Q: What is the target, and where does the binder sit?

A: It is a putative Xre family protein from Nostocales, possibly a single domain. The binder, a nanobody, is modelled against a largely helical surface where hydrophobic and charged residues mix.

Q: Here is the target sequence: MNFTSMIEDNQQEQEKSPLRLLREEAGLTRPQVKQIIGVSERRQADWESGKAMPSAENIASLCRLYKVSLKTMFKSLGIDVSSIPNDE

And the starting nanobody: QVQLQESGGGLVQAGGSLRLSCAASGNNIFVFIFGWYRQAPGKEREFVAGILFTGRTEYADSVKGRFTISRDNAKNTVYLQMNSLKPEDTAVYYCAVLAFREGSPGRLYTYWGQGTQVTVSS

The two are predicted to dock like this:
């Protein structure tokens, strides 16, 4: 995935979910994520399309796997974090 | 709303250096990608350099080895260090970002700066 296509394709209204982009930037396919954290590809697709929300444990696993913060993950899942206090 | 403020453009002689900056501001912003594009008169806008929140970078072939992109996540600011400048680098340089919009989590949006002129004289 290259930056030109990410920026320019997104100009036309967001079509790809941020969660899918985080997985793709980590260099992982859905079968690979299934093998690592044990979650079916169908559930991953539902998360990435917004049809379902991962459990707290799955959110933690995705953060570790994709190497992103909880706030970034929550934003990627469509959770508004604007009023949530920062640590210190 | 993400707001972008570009700075650092100007006139420089060939072989010289210039550093561009672009600061992103807004409530609860997270900039996924910063990018620099440029547009010379009569030409289409072209990609120059980009940097992901992880630090991974990409460069157009025409600027590799001469330009360096960097970001300061604490300041939500991207920099473009331009060395060994050539007259061909003359253009309006635009900052572009891919970022979350406040009030619309789960969606990434593209924002563009107004541009800053870089002129390289021979």
């Amino acid at each position: 995935m290259n930056f030109t296509s990410m920026i320019e394709d997104n100009q036309q209204e967001q079509e790809k979910s941020p969660l899918r982009l985080l997985r793709e930037e980590a260099g992982l396919t859905r079968p690979q994520v299934k093998q690592i954290i044990g979650v079916s590809e169908r559930r991953q697709a539902d998360w990435e399309s917004g049809k379902a929300m991962p459990s707290a444990e799955n959110i933690a696993s995705l953060c570790r796997l994709y190497k992103v913060s909880l706030k970034t993950m929550f934003k990627s899942l469509g959770i508004d974090v604007s009023s949530i206090p920062n640590d210190e | 709303q993400v707001q972008l403020q570009e700075s650092g453009g100007g006139l420089v002689q060939a072989g010289g250096s210039l550093r561009l900056s672009c600061a992103a501001s807004g409530n609860n912003i997270f900039v996924f990608i910063f990018g620099w594009y440029r547009q010379a008169p009569g030409k289409e806008r072209e990609f120059v350099a980009g940097i992901l929140f992880t630090g991974r970078t990409e460069y157009a072939d025409s600027v590799k080895g001469r330009f360096t992109i960097s970001r300061d996540n604490a300041k939500n600011t991207v920099y473009l260090q331009m060395n060994s400048l050539k007259p061909e680098d003359t253009a309006v340089y635009y900052c572009a970002v891919l970022a979350f919009r406040e009030g619309s989590p789960g969606r990434l949006y593209t924002y563009w700066g107004q541009g800053t002129q870089v002129t390289v004289s021979s």

Both are numbered sequentially, without an antibody scheme. How are mutations judged?

A: Each trial compares a variant's predicted interface with that of the parent sequence, the best so far, so structures and outcomes are computed, not measured.

Q: What happens with tryptophan in place of the nanobody's Ile51 and alanine in place of Thr110?

A: Ile51, in CDR2, grazes target Phe3; Thr110, in CDR3, touches target Gln11 and hydrogen-bonds to the backbone of target Ile7. Predicted binding is reduced, and no reliable pose emerges. The added bulk or the lost hydroxyl could be responsible.

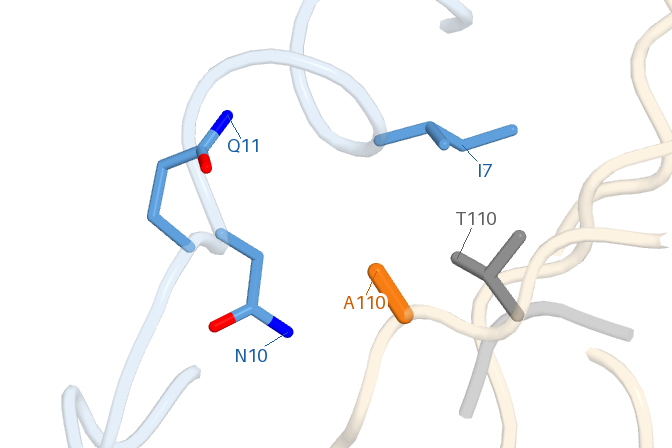
Alanine in place of Thr110 near target Ile7, Asn10 and Gln11, with the old side chain gray, the new orange and target residues blue. In every panel, a dashed line is a polar contact in that particular model; the text follows the consensus of the predictions, so the two can differ.

Q: And arginine in place of Leu52?

A: This CDR2 leucine rests against target Phe3 and Glu25. The modelled interface improves, making this the parent sequence. Arginine keeps both contacts and adds a salt bridge to Glu25, which probably helps in this pose.

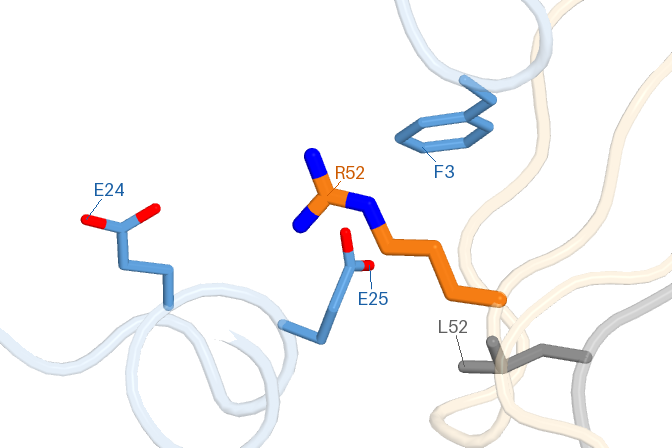
Arginine in place of Leu52, near target Phe3 and Glu25.

Q: Leucine in place of Phe53, with alanine in place of Leu108?

A: Phe53, in CDR2, touches target Leu22 and Glu25; Leu108, in CDR3, touches target Pro18. Predicted affinity decreases sharply, leaving the pose uncertain. Both mutations shrink hydrophobic side chains, but their effects cannot be separated here.

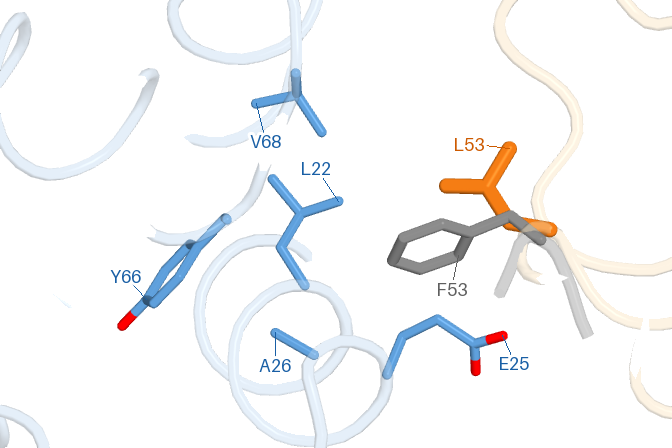
Leucine in place of Phe53, near target Leu22, Glu25 and Val68.

Q: What about isoleucine in place of Gly106 and phenylalanine in place of Leu108?

A: Gly106, in CDR3, shares a backbone hydrogen bond with target Lys75, while Leu108 meets target Pro18. The variant is far less likely to bind, by the model, and has no dependable pose. Either larger residue might crowd the loop.

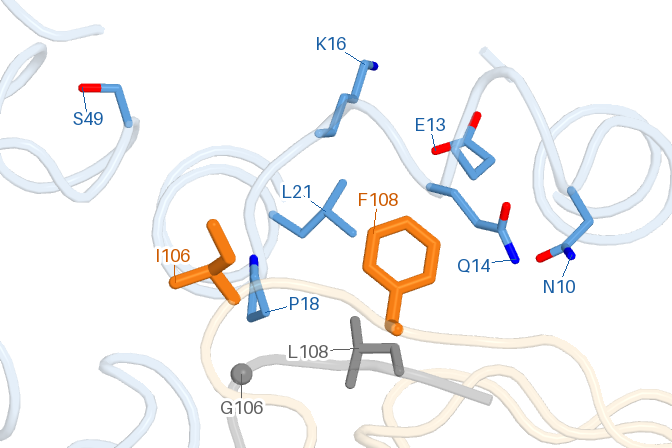
Isoleucine in place of Gly106 and phenylalanine in place of Leu108, with target Gln14, Lys16 and Pro18.

Q: Isoleucine in place of Phe53, plus proline in place of Gly106?

A: Phe53 lies against target Leu22 and Glu25, and Gly106 bonds to target Lys75. The pair is computed to be strongly unfavorable, with no clear placement. Losing the aromatic ring may matter, as may proline's rigid backbone and missing amide hydrogen.

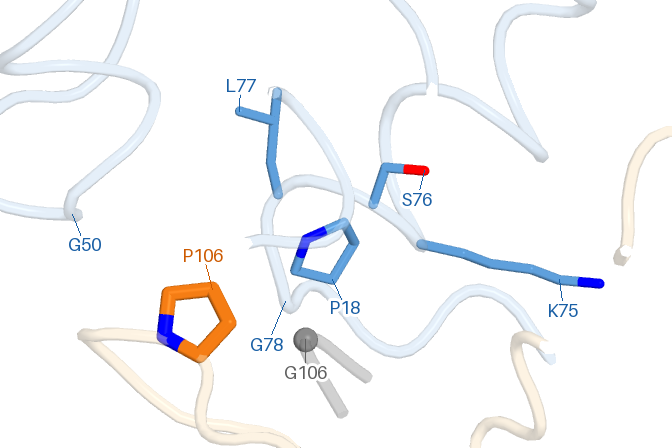
Proline in place of Gly106, near target Lys75 and Gly78.

Q: How does glutamate in place of Arg56 fare?

A: In the parent sequence, this CDR2 arginine only brushes target Gly27. Predicted binding is greatly reduced. No trustworthy pose results, though repulsion from target Glu25 is a plausible cause.

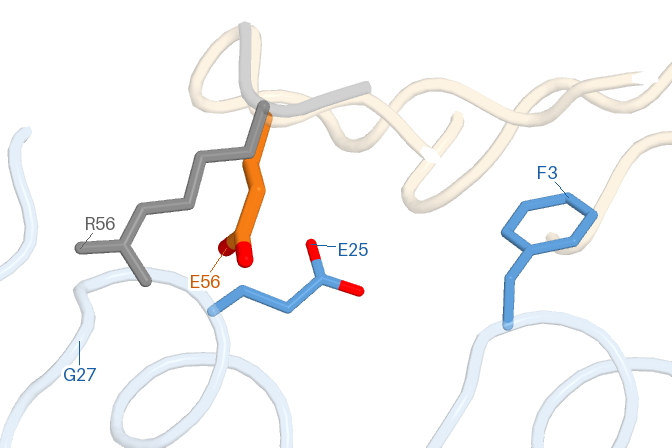
Glutamate in place of Arg56, with target Glu25 and Gly27.

Q: Arginine in place of Gly106?

A: The glycine makes its backbone bond to target Lys75. The modelled interface deteriorates severely, and the pose is unresolved. With just one mutation involved, this suggests the loop needs glycine's smallness or flexibility.

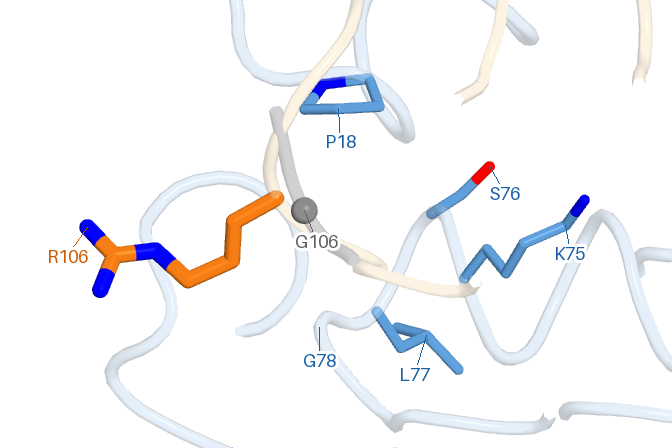
Arginine in place of Gly106, overlaid on the earlier pose near target Lys75 and Ser76.

Q: What of arginine in place of Asn28 and tryptophan in place of Phe32?

A: Both are in CDR1: Asn28's backbone bonds to target Lys75, and Phe32 sits against target Leu21 and Leu22. Predicted affinity decreases steeply, without a credible pose. Tryptophan may be too large for that leucine patch, but the arginine could also be responsible.

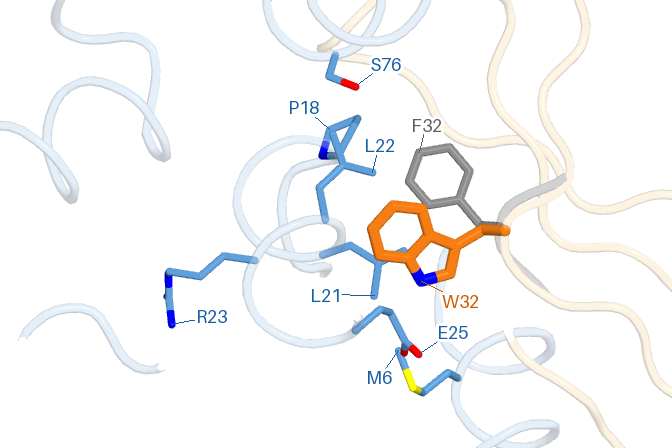
Tryptophan in place of Phe32, overlaid on the earlier pose near target Leu21 and Leu22.

Q: Asparagine in place of Ile33?

A: This CDR1 residue contacts target Met6. By the model, binding becomes much less likely. The placement is uncertain, but a polar amide probably suits that greasy neighbor poorly.

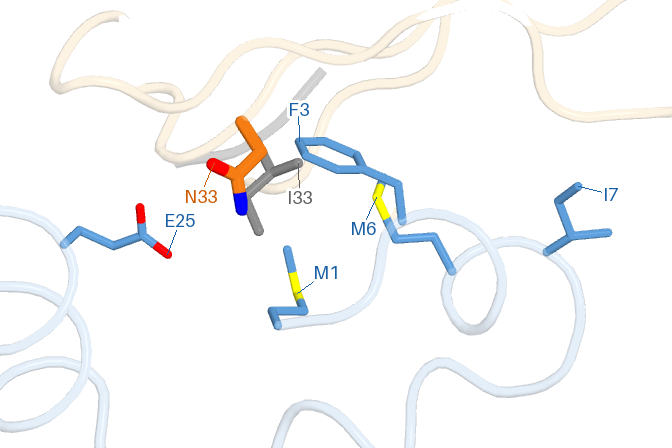
Asparagine in place of Ile33, near target Phe3, Met6 and Ile7.

Q: And leucine in place of Glu102?

A: Glu102, in CDR3, touches target Ser82. The mutation is computed to be highly unfavorable and gives no reliable pose. That contact does not explain so large an effect.

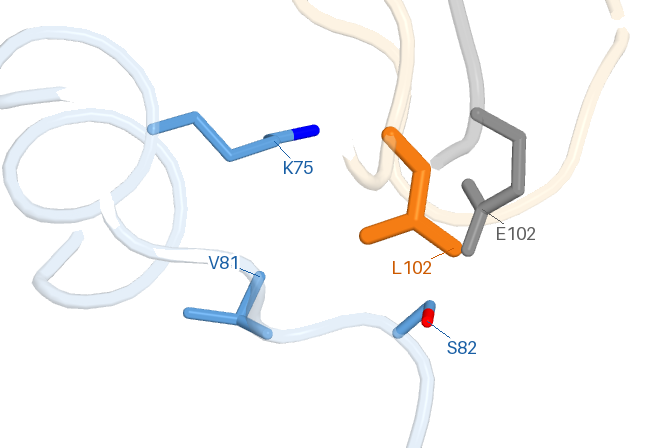
Leucine in place of Glu102, overlaid on the earlier pose near target Val81 and Ser82.

Q: Arginine in place of Thr54, with alanine in place of Leu108?

A: Thr54, in CDR2, skims target Glu25 and Ala26; Leu108 leans on target Pro18. Predicted binding is improved, and both mutations join the parent sequence. In a shifted pose, Arg54 hydrogen-bonds to the backbones of target Tyr66 and Lys67, and Ala108 pairs backbones with target Lys16. Arginine's reach or a closer approach by alanine may help; neither is isolated.

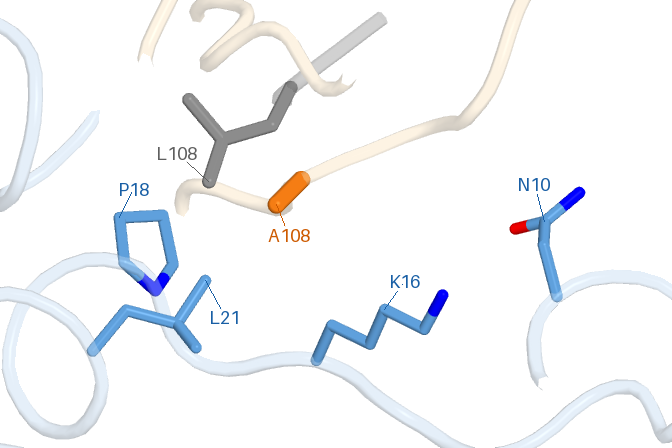
Alanine in place of Leu108, near target Lys16 and Pro18.

Q: Methionine in place of Phe34 and leucine in place of Gly106?

A: Phe34, in CDR1, has no persistent target contact; Gly106 now grazes target Pro18 and Ser76 through Gly78. The modelled interface deteriorates markedly. Met34 makes no lasting contact, Leu106 brushes target Ser17, Glu48 and Ser49, and binder Gly103 loses its backbone bond to target Gly78, suggesting a displaced CDR3.

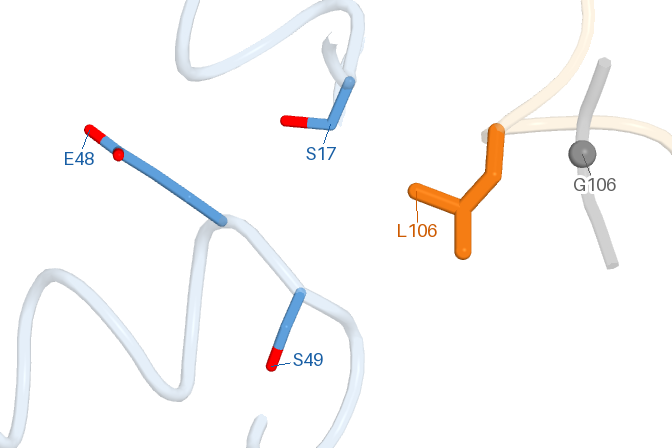
Leucine in place of Gly106 near target Ser17, Glu48 and Ser49, with the old binder overlaid on the new pose.

Q: What does methionine in place of Phe34 do alone?

A: Again, Phe34 has no stable target partner. Predicted affinity decreases greatly. Methionine has none either, yet binder Phe53 loses target Leu22 and Val68, so Phe34 may support the binding loops from within.

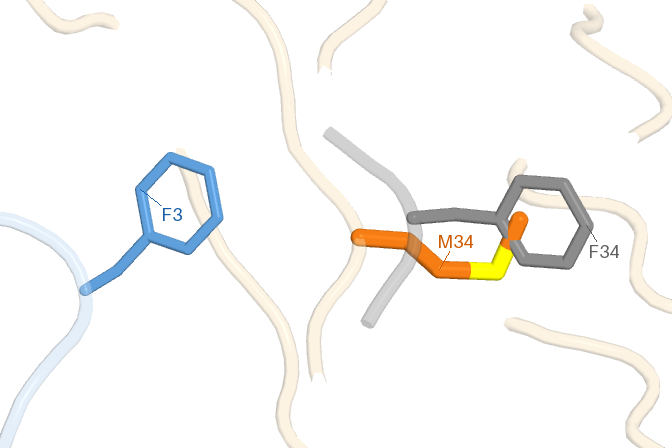
Methionine in place of Phe34, with target Phe3.

Q: And leucine in place of Phe53 alone?

A: The ring now covers target Leu22, Glu25 and Val68. Predicted binding is much reduced. Leucine scarcely reaches those residues, suggesting that this patch needs the ring's breadth as well as its hydrophobicity.

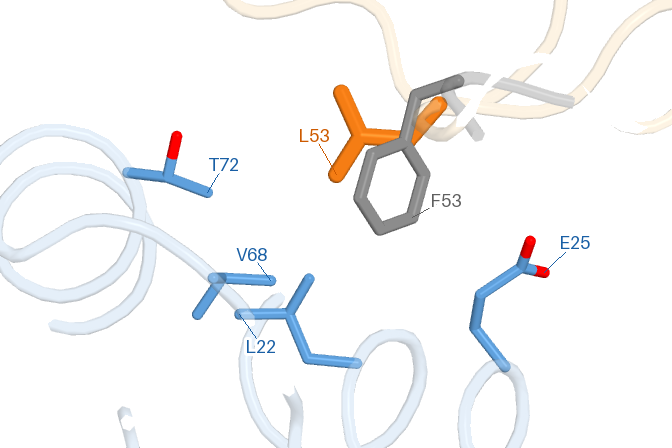
Leucine in place of Phe53, near target Leu22, Glu25 and Val68.

Q: Phenylalanine in place of Arg52, with leucine in place of Glu102?

A: Arg52 salt-bridges target Glu25, touches Phe3 and bonds to Met1's backbone; Glu102 lies against the like-charged target Asp80. This combination is computed to be very unfavorable. Phe52 contacts the target's N-terminal residues and Glu25, while Leu102 meets target Gly78 through Asp80. The lost salt bridge may contribute, though Leu102 alone is already unfavorable in an earlier parent sequence.

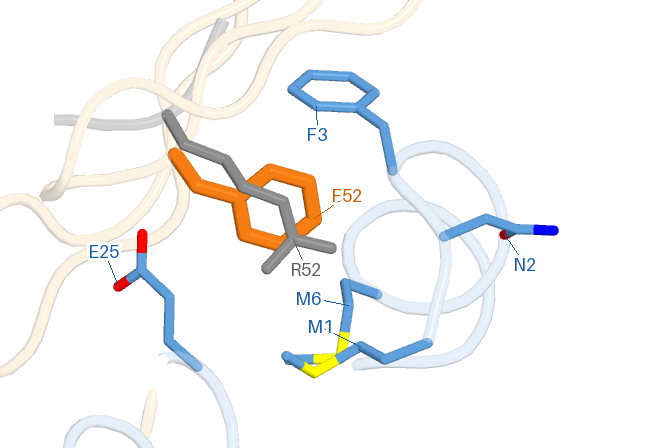
Phenylalanine in place of Arg52, near target Phe3, Met6 and Glu25.

Q: Leucine in place of Gly106 by itself?

A: The glycine lightly touches target Pro18 and Ser76 through Gly78. The model makes this variant far less likely to bind. Leucine settles against target Leu77 and Gly78, but binder Gly103 again loses its bond to Gly78. A side chain here seemingly disturbs the loop.

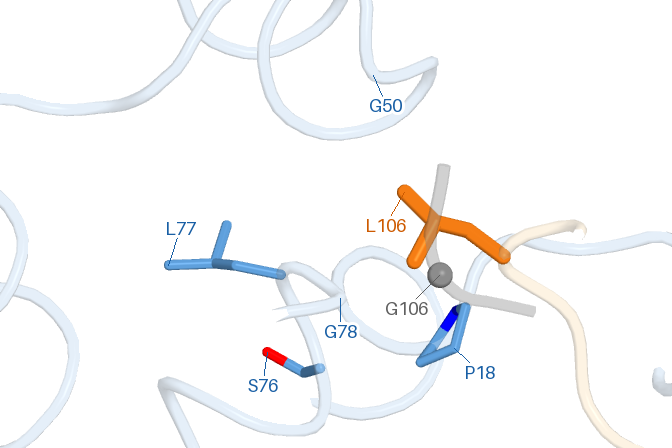
Leucine in place of Gly106, near target Leu77 and Gly78.

Q: Tyrosine in place of Ile51 and isoleucine in place of Arg52?

A: Ile51 grazes target Phe3; Arg52 engages target Met1, Phe3 and Glu25. Predicted affinity increases, and both mutations are carried forward. The pose shifts: Tyr51 has no consistent contact, Ile52 rests on target Glu25, and binder Arg56 takes over the salt bridge. Binder Leu98 also gains target Gln14 and Leu21. The benefit may come from this rearrangement, with neither mutation individually credited.

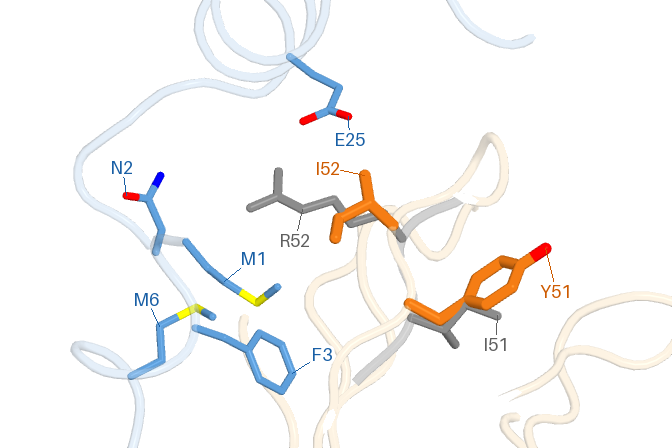
Tyrosine in place of Ile51 and isoleucine in place of Arg52, with target Phe3 and Glu25.

Q: Leucine in place of Phe100 and tyrosine in place of Arg107?

A: In CDR3, Phe100 contacts target Pro18, Leu22 and Ser76, and Arg107 salt-bridges target Glu13. The modelled interface deteriorates heavily, with no dependable pose. Losing the ring, the charge or both could explain it.

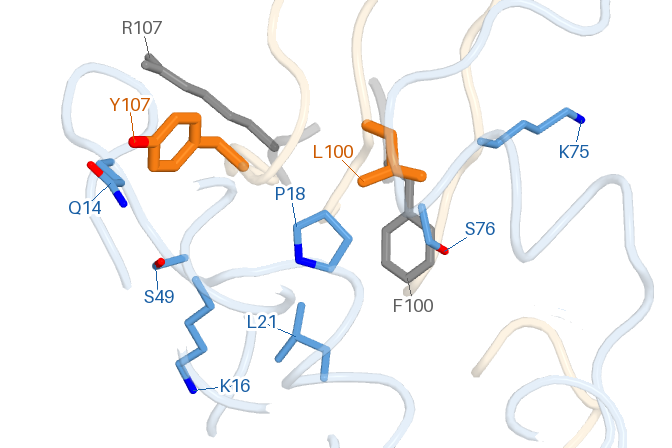
Leucine in place of Phe100 and tyrosine in place of Arg107, with target Gln14, Pro18 and Ser76.

Q: Which design is best overall?

A: The one carrying Tyr51, Ile52, Arg54 and Ala108, whose predicted binding is greatly improved over the start: QVQLQESGGGLVQAGGSLRLSCAASGNNIFVFIFGWYRQAPGKEREFVAGYIFRGRTEYADSVKGRFTISRDNAKNTVYLQMNSLKPEDTAVYYCAVLAFREGSPGRAYTYWGQGTQVTVSS

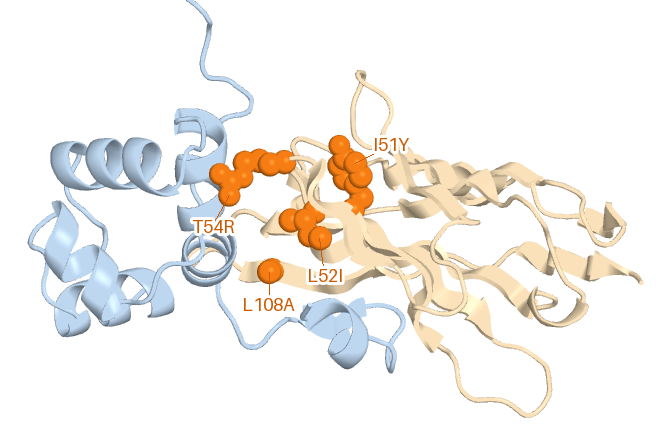
The final complex, with the target pale blue, the binder pale orange and side chains that differ from the start as orange spheres.

Q: What does this target want from a binder?

A: The predictions favor phenylalanines at binder positions 32, 53 and 100, covering the target's hydrophobic Pro18, Leu21, Leu22 and Val68, though only Phe53 is tested alone. Around that patch they favor arginines: one at 52 or 56 for target Glu25, Arg54 for the backbone of target Tyr66, and Arg107 for target Glu13. In the final model, binder Ala108, Thr110 and Trp112 pair backbones with target Gln14, Gln12 and Asn10, as binder Gly103 does with target Gly78.

They also favor keeping the binder's Gly106 and Phe34, however little these touch the target. The mutations to avoid, by the model, include a larger residue at 106, leucine at 53 or 102, asparagine at 33 and a negative charge at 56.